# Designing a minibinder against a Niastella PepSY-like protein

The target was the beta-lactamase-inhibitor-like PepSY-like domain-containing protein from Niastella, possibly just one domain of it.

Target sequence: MKKTAIFFLALILLNWNTNTIQAQLAKTSIRFDAVPAVSPGMSSATVEEFNANSKAGKSFARKYENATHAKWTQLRDGSSLVHFYIDGIQTKIFYNRKGNETGMMRYYTEHELPADLRQQVKSVYYDFDIFQVTEVTVGNKTVYLVKIKDKSCTKTVRVANGEMDVVEEIENL

Starting minibinder: DDPMKEIISSLENTIKDITELIKNLQKDVKKLEKNDDDDDDTKKKIKKIKKIIKILIDILMDLKEIYVAMKIVRQDDNQ

Modelled complex:
């Protein structure tokens, strides 16, 4: 995996179209019309076309006009997933086939975690460092997945409705 | 009417399809590498397929991470 592999990535990003790959993509049940970054030029044009020509894209463009680095993935059932940054926060939004937002995920660190939730976690896990927070909102519910670590292990703590529990634990070497 | 179930189902189906596509592309690369592969056109084709595989793996890893998170959140709903 040397500098030669880096050149191969650059060649793909130069908008080269291979018939074999297109044929295999067309045979899969997944539509990748909005798959980002096959080529820098294609990636940029694809995002603008998706935003202009899809219900999800139009909804996104109206609500999140300050978003940057948007990347779309179209899922098998016609729903869509957009990855972007807004106010420095990595965000992902699900849209159903009708273009309605059905779910949101936000990824940040301890600094952006609400103070009462941070204190709740630290009151039990006072010797652990919070290093990632995944905020998940679906419908009327918001759940926080708080990743914490010490020297021996990493835990994922689910925080919702004033309750918390460990849902994942991995021993570090 | 259950948006969490719909999101999880969409992710499951898409993950399955991308995984199968990657496997098929890896098989195609192996076939091309086992042929007499000093031909410049064959080398270019292999390089392009490998780049596409890398992009698909990146997408797959992202979808799997989201899927695990959604499954964890859904388990809370069933309680």
């Amino acid at each position: 995996m040397k500098k030669t592999a880096i050149f191969f990535l650059a060649l793909i990003l130069l908008n080269w179209n291979t018939n074999t790959i297109q044929a295999q993509l067309a045979k899969t049940s997944i539509r990748f019309d909005a798959v980002p970054a096959v080529s820098p030029g294609m990636s940029s044009a694809t995002v603008e076309e998706f935003n202009a020509n899809s219900k999800a894209g139009k909804s996104f463009a109206r609500k999140y006009e300050n978003a940057t680095h948007a990347k779309w993935t179209q899922l098998r059932d016609g729903s869509s997933l957009v990855h972007f940054y807004i106010d420095g926060i990595q965000t992902k939004i699900f849209y159903n086939r009708k273009g309605n937002e059905t779910g949101m995920m936000r990824y940040y660190t301890e600094h952006e975690l609400p103070a009462d939730l941070r204190q709740q976690v630290k009151s039990v896990y006072y010797d652990f460092d919070i290093f990632q927070v995944t905020e998940v909102t679906v419908g009327n519910k918001t759940v926080y997945l708080v990743k914490i670590k010490d020297k021996s292990c990493t835990k994922t703590v689910r925080v919702a409705n004033g309750e918390m529990d460990v849902v994942e634990e991995i021993e570090n070497l | 009417d259950d948006p969490m179930k719909e999101i999880i189902s969409s992710l499951e189906n898409t993950i399955k399809d991308i995984t199968e596509l990657i496997k098929n592309l890896q098989k195609d690369v192996k076939k091309l590498e086992k042929n007499d592969d000093d031909d410049d056109d064959t080398k270019k084709k292999i390089k392009k397929i490998k780049k596409i595989i890398k992009i698909l793996i990146d997408i797959l890893m992202d979808l799997k991470e989201i899927y695990v998170a959604m499954k964890i959140v859904r388990q809370d709903d069933n309680q």

All structures and binding effects described here were computed, not measured.

## Aspartate 28 to arginine and isoleucine 52 to valine

Judged against the starting design, our baseline, this mutant's predicted hold on the target was neither firmer nor looser. In the binder's first helix, Asp28 had grazed target Gln24, whereas the longer arginine lay against Trp16. In the second helix, Val52 kept isoleucine's contact with target Ile21 despite being a carbon shorter. The pose shifted, and neither replacement was kept.

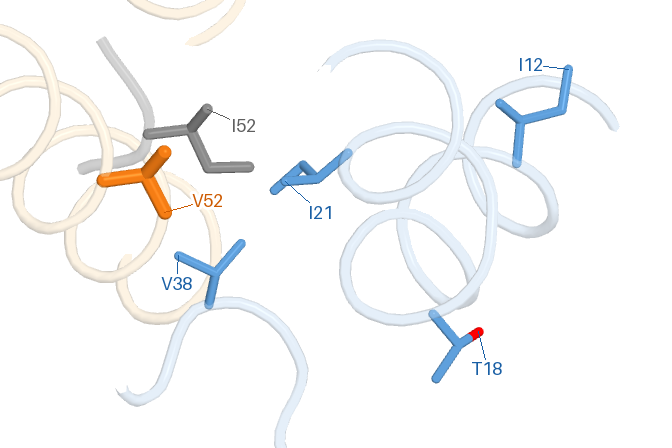
Isoleucine 52 to valine near target Thr18 and Ile21, with the old side chain gray, the new one orange and target residues blue. Here and below, any dashes link polar atoms that lie close in one sampled model; a bond that most other predictions lack is treated as absent in the text.

## Methionine 4 to proline and methionine 70 to phenylalanine

This mutant came out as a likely looser binder than the baseline. Pro4 still touched target Val138. Phe70 kept methionine's contacts with target Met105, Val136 and Val138 but traded Phe94 for Gly103. As the pose moved, binder Ile66 also lost Phe94 and Ser10 lost Leu75, although Ile72 gained packing. A rigid ring may have fitted this sheet less well than methionine, or proline may have disturbed the first helix. Both were dropped.

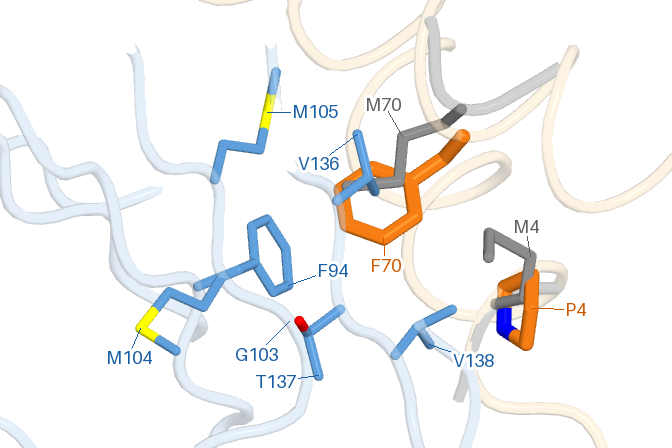
Methionine 4 to proline and methionine 70 to phenylalanine, with target Phe94, Met105, Val136 and Val138.

## Glutamate 6 to arginine and alanine 69 to glutamine

When these replacements were introduced, predicted binding improved. Binder position 6 had no persistent target contact with either side chain. Ala69, in the second helix, had scarcely reached target Met105 and Leu145; glutamine packed against both and against Tyr107, to which it also hydrogen-bonded. In the shifted pose, binder Val73 gained Leu145 and a backbone hydrogen bond to Arg158, while Glu65 lost its salt bridge to Lys92 and hydrogen bond to Tyr107.

Glutamine offers methylenes for packing and a neutral amide for hydrogen bonding, so it seemed the likelier contributor, though it was not tested alone. This mutant became the baseline.

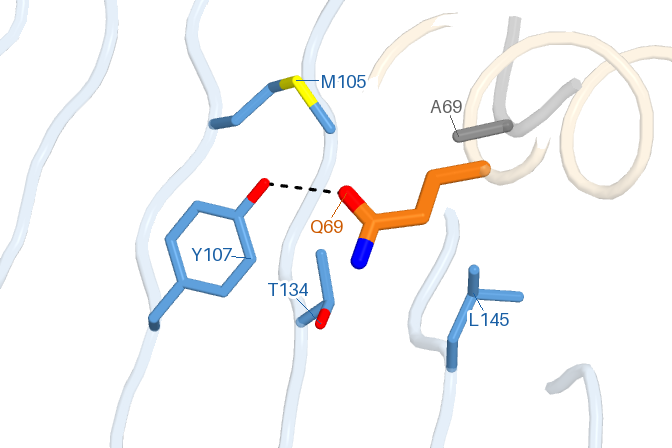
Alanine 69 to glutamine among target Met105, Tyr107, Thr134 and Leu145.

## Isoleucine 52 to methionine and aspartate 62 to leucine

The mutant's predicted grip was far looser than the baseline's, and it had no reliable pose. Binder Ile52 had rested on target Ile21, while Asp62 had hydrogen-bonded to His83 and formed a salt bridge with Lys92. Leucine can make neither polar interaction, a plausible cause, although methionine may also have contributed. The baseline stood.

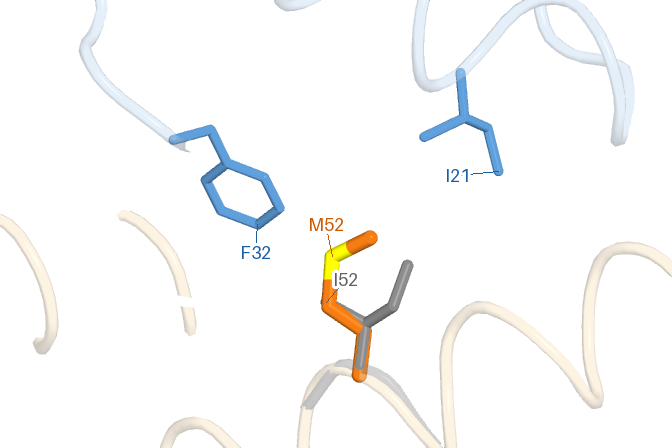
Isoleucine 52 to methionine, overlaid on the baseline pose beside target Ile21 and Phe32.

## Leucine 11 to glycine and lysine 44 to glutamate

The prediction here was much weaker binding, with no dependable placement on the target. Leu11, in the binder's first helix, had packed against target Phe94, whereas Lys44 had no lasting contact. Glycine removes the hydrophobic side chain and tends to destabilize helices, making it the stronger suspect. Neither replacement was retained.

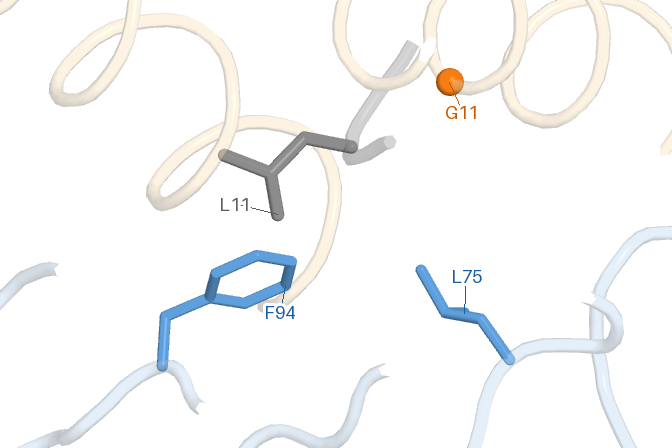
Leucine 11 to glycine near target Leu75 and Phe94.

## Lysine 45 to methionine and valine 73 to alanine

With this pair in the baseline, predicted binding declined steeply and the pose became uncertain. Binder Lys45 had lain against target Trp16. Val73, at the end of the second helix, had nestled among target Val136, Val143 and Leu145, its backbone bonded to Arg158. Alanine probably underfilled that hydrophobic patch, though the two effects could not be separated. Both were discarded.

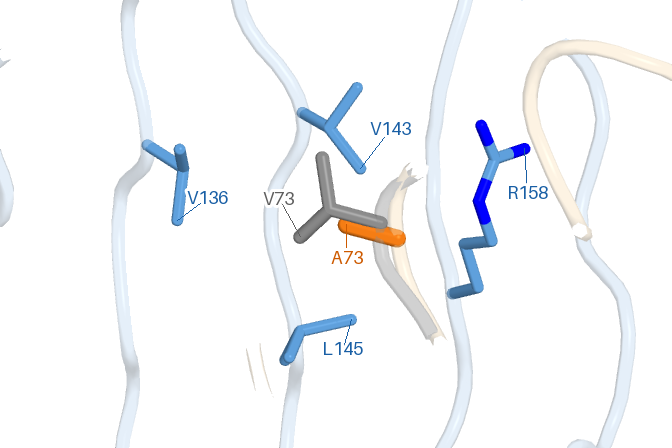
Valine 73 to alanine, overlaid on the baseline pose with target Val136, Val143, Leu145 and Arg158.

## Leucine 56 to valine and valine 73 to serine

Relative to the baseline, this mutant's modelled hold was far looser, and no convincing complex emerged. Binder Leu56 had packed on target Phe32, which a shorter valine might not reach. Serine put a small polar group where Val73 had met the target's hydrophobic strands. Together with the alanine result, this suggested that position 73 needed nonpolar bulk. The baseline was unchanged.

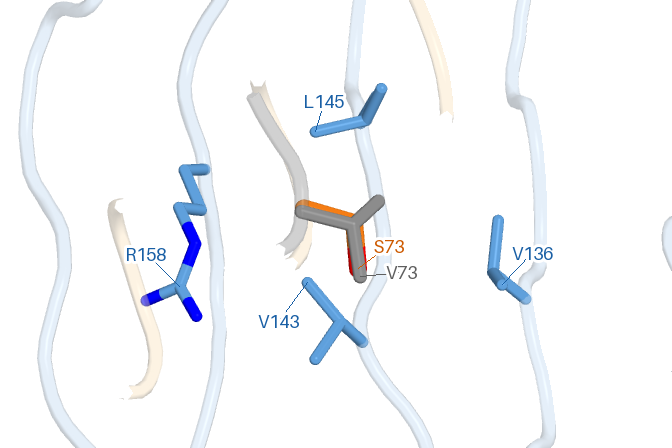
Valine 73 to serine, overlaid on the baseline pose with target Val136, Val143, Leu145 and Arg158.

## Aspartate 17 to asparagine and leucine 25 to isoleucine

This mutant was expected to bind much more weakly and could not be placed with confidence. Binder Asp17 had formed a salt bridge with Arg76 in a target loop; asparagine keeps the shape but loses the charge. Binder Leu25 had only brushed target Trp16. The lost charge was the more obvious explanation, although β-branched isoleucine could also have upset the helix. Neither was carried forward.

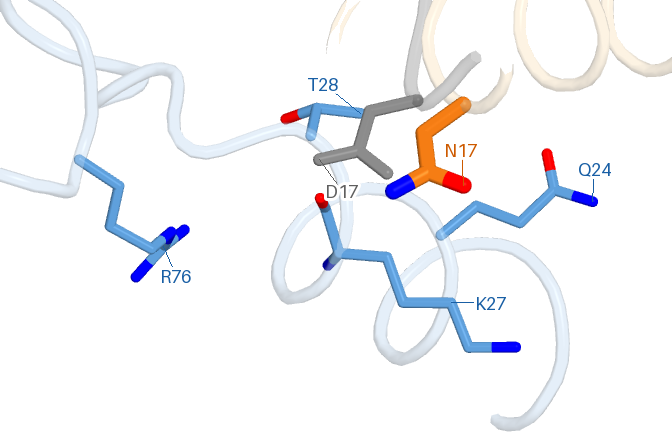
Aspartate 17 to asparagine near target Gln24, Lys27, Thr28 and Arg76.

## Asparagine 24 to glycine and glutamine 69 to arginine

On making these replacements, predicted binding declined. Binder position 24 had no consistent target contact before or after. Arg69 still packed on target Met105 and Leu145, but lost Tyr107 and brought positive charge close to Lys147. In the altered pose, binder Glu65 regained its bonds to Lys92 and Tyr107, while Val73 lost its backbone bond to Arg158. Charge repulsion may have hurt, as may a mid-helix glycine. The baseline kept Asn24 and Gln69.

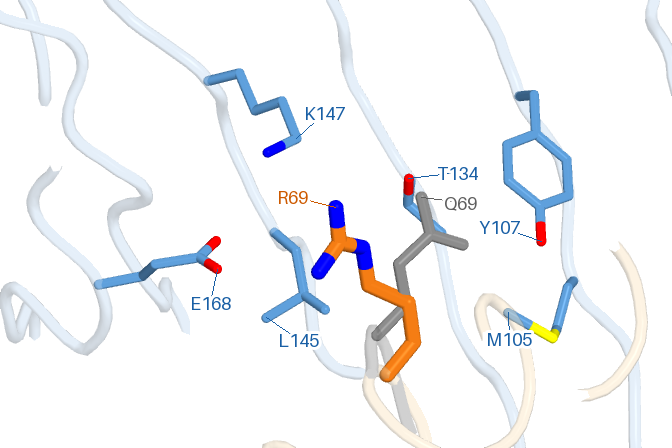
Glutamine 69 to arginine among target Met105, Tyr107, Leu145 and Lys147.

## Leucine 21 to aspartate and lysine 45 to threonine

Against the baseline, this mutant's predicted hold was firmer. The pose shifted: binder Leu21 had packed on target Phe32, whereas Asp21 met Thr28. Lys45 had touched target Trp16, whereas Thr45 only skimmed Thr18 and Ile21. Aspartate may have suited the polar loop around Thr28, but it formed no salt bridge, and the contacts did not really explain the gain. Both replacements entered the baseline.

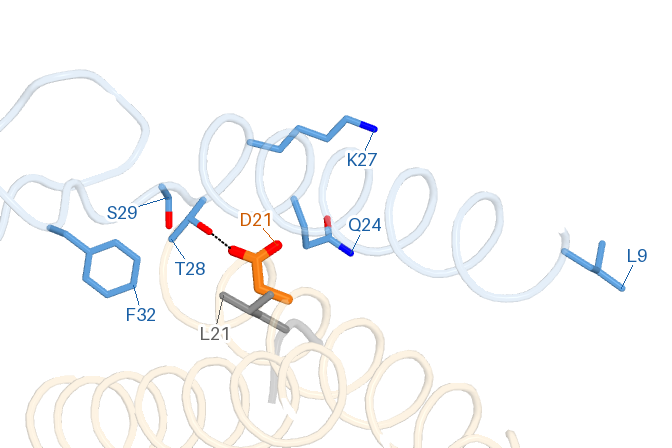
Leucine 21 to aspartate near target Gln24, Lys27, Thr28 and Phe32.

## Isoleucine 66 to serine and valine 73 to phenylalanine

The calculation made this a likely looser binder than the new baseline. Binder Ile66 had packed on target Lys92, Phe94 and Met105; serine hydrogen-bonded to Lys92 and kept Met105 but lost Phe94. Phe73 retained target Val136 and Val143 and reached Val138 and Lys141, giving up Leu145 and the backbone bond to Arg158. The pose moved, and gains elsewhere, including binder Met70 on Phe94, did not compensate. The ring was perhaps too large, or serine too small, and both were dropped.

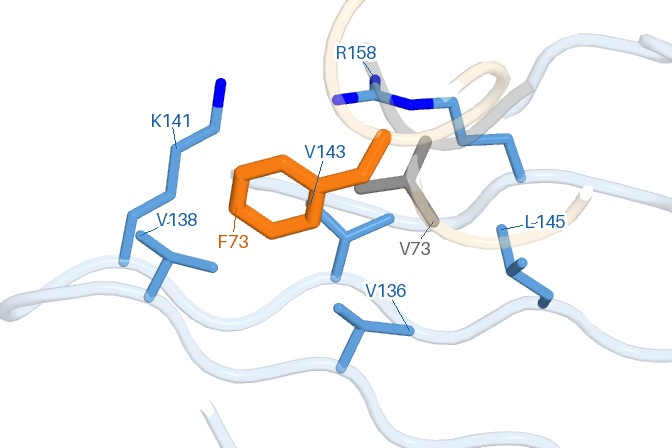
Valine 73 to phenylalanine among target Val136, Val138, Lys141, Val143, Leu145 and Arg158.

## Asparagine 24 to alanine and isoleucine 66 to threonine

With these in place, predicted binding held steady. Ala24 lost only a glancing contact with target Gln24. Thr66 hydrogen-bonded to target Lys92, as serine had, but kept both Phe94 and Met105, presumably thanks to its extra methyl group. Peripheral contacts came and went, leaving no clear advantage, so the baseline stayed.

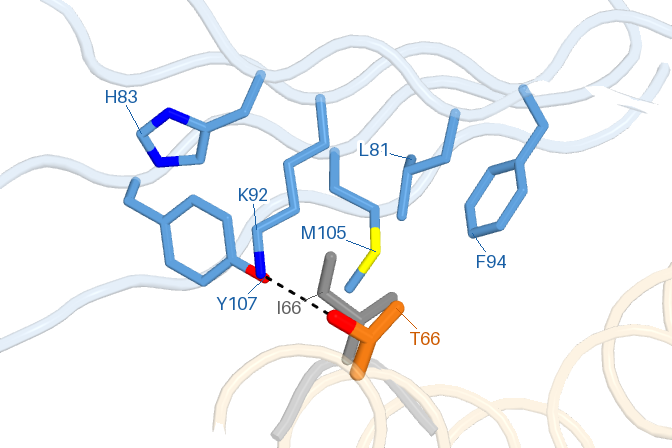
Isoleucine 66 to threonine near target His83, Lys92, Phe94 and Met105.

## Asparagine 24 to lysine and isoleucine 52 to leucine

This mutant's computed hold was about level with the baseline's. Lys24 found no stable partner on the target. Binder Ile52 had been packing on target Leu25 and Phe32; in a shifted pose, leucine kept only Leu25. As with valine earlier, the position appeared to tolerate another aliphatic side chain. Neither replacement was adopted.

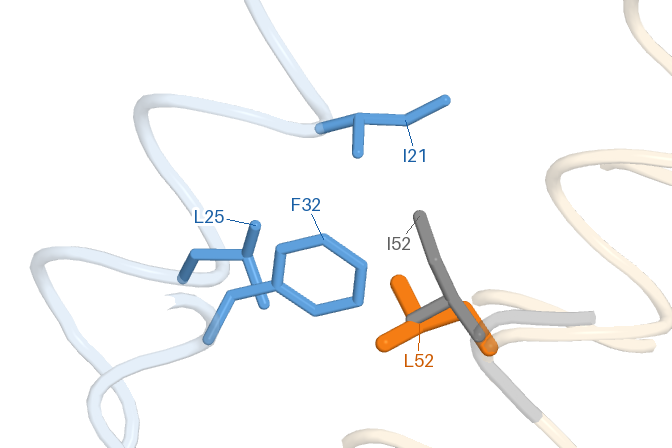
Isoleucine 52 to leucine beside target Ile21, Leu25 and Phe32.

## Aspartate 28 to valine and glutamine 69 to arginine

This combination was predicted to bind far more loosely than the baseline. Val28 lost a marginal contact with target Ile21. Arg69 kept glutamine's packing partners and hydrogen-bonded to target Gln132 and Thr134 instead of Tyr107, but again approached Lys147. The pose shifted: binder Glu65 regained Lys92 and Met70 gained Phe94, while Ile52 lost Leu25 and Val73 lost its bond to Arg158. Both Arg69 mutants shared the charge clash and that lost bond, which implicated arginine without isolating it. The pair was discarded.

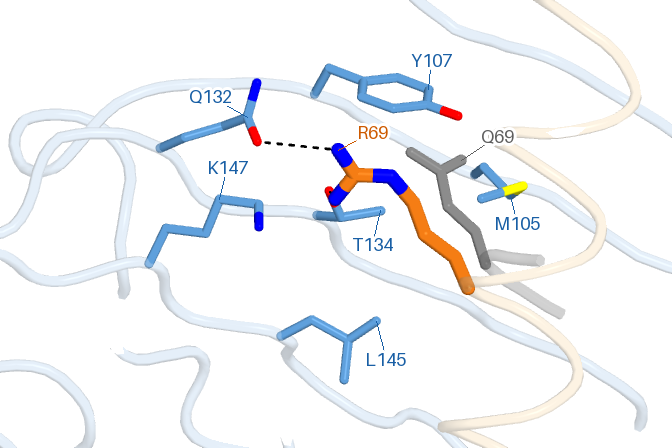
Glutamine 69 to arginine with target Tyr107, Gln132, Thr134 and Lys147.

## Methionine 4 to glutamate and isoleucine 52 to leucine

When these went into the baseline, predicted binding fell sharply, leaving no trustworthy pose. Binder Met4 had packed on target Val138, and Ile52 on Leu25 and Phe32. Since Leu52 had been tolerated alongside Lys24, suspicion fell on Glu4, which put a carboxylate where a hydrophobic contact had been. Neither was kept.

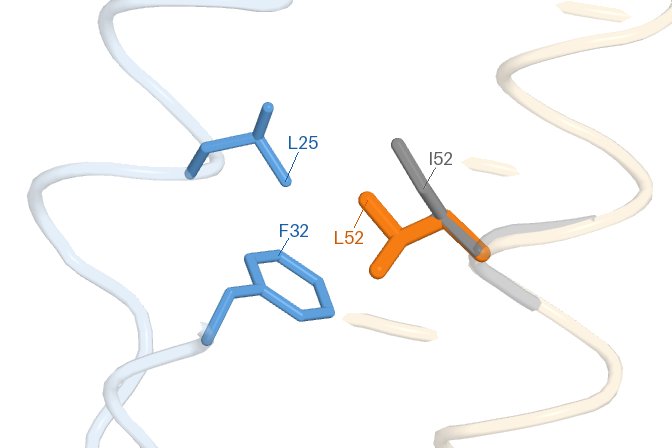
Isoleucine 52 to leucine, overlaid on the baseline pose with target Leu25 and Phe32.

## The resulting design

The best design carried four replacements: glutamate 6 to arginine, leucine 21 to aspartate, lysine 45 to threonine and alanine 69 to glutamine. It was predicted to bind better than the starting design, with a confidently modelled interface.

Final sequence: DDPMKRIISSLENTIKDITEDIKNLQKDVKKLEKNDDDDDDTKKTIKKIKKIIKILIDILMDLKEIYVQMKIVRQDDNQ

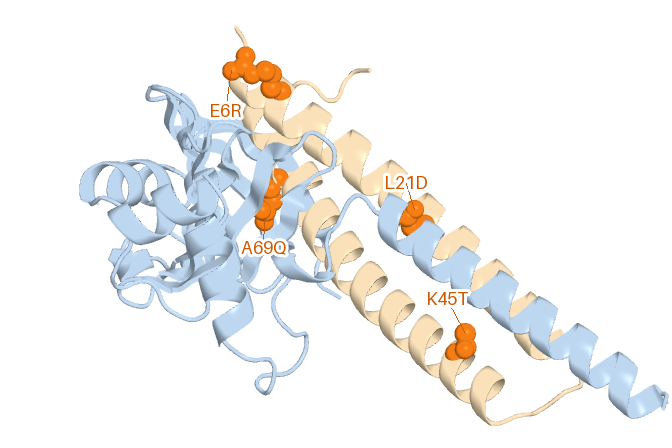
The whole final complex, with the target pale blue, the binder pale orange and side chains that differ from the start as orange spheres.

## What the predictions favored

Because replacements came in pairs, preferences at single positions remained inferences. The predictions favored hydrophobic coverage of the target's sheet: binder Met4 and Ile7 on Val138, Ile7, Leu11 and Ile66 on Phe94, and Met70 on Met105 and Val136. Position 73 did best with valine, fitted among target Val136, Val143 and Leu145.

Among polar contacts, they favored acidic binder residues at 17 and 62, facing target Arg76 and Lys92, and neutral glutamine at 69, bonded to Tyr107. Binder position 52 accepted valine or leucine and position 66 accepted threonine, while Asp21 and Thr45 helped as a pair for unclear reasons.

The predictions argued against removing either salt-bridging charge, placing arginine at 69 near target Lys147, and putting alanine, serine or phenylalanine at 73. Glycine at 11, proline or glutamate at 4, and phenylalanine at 70 likewise appeared only in mutants predicted to bind more weakly.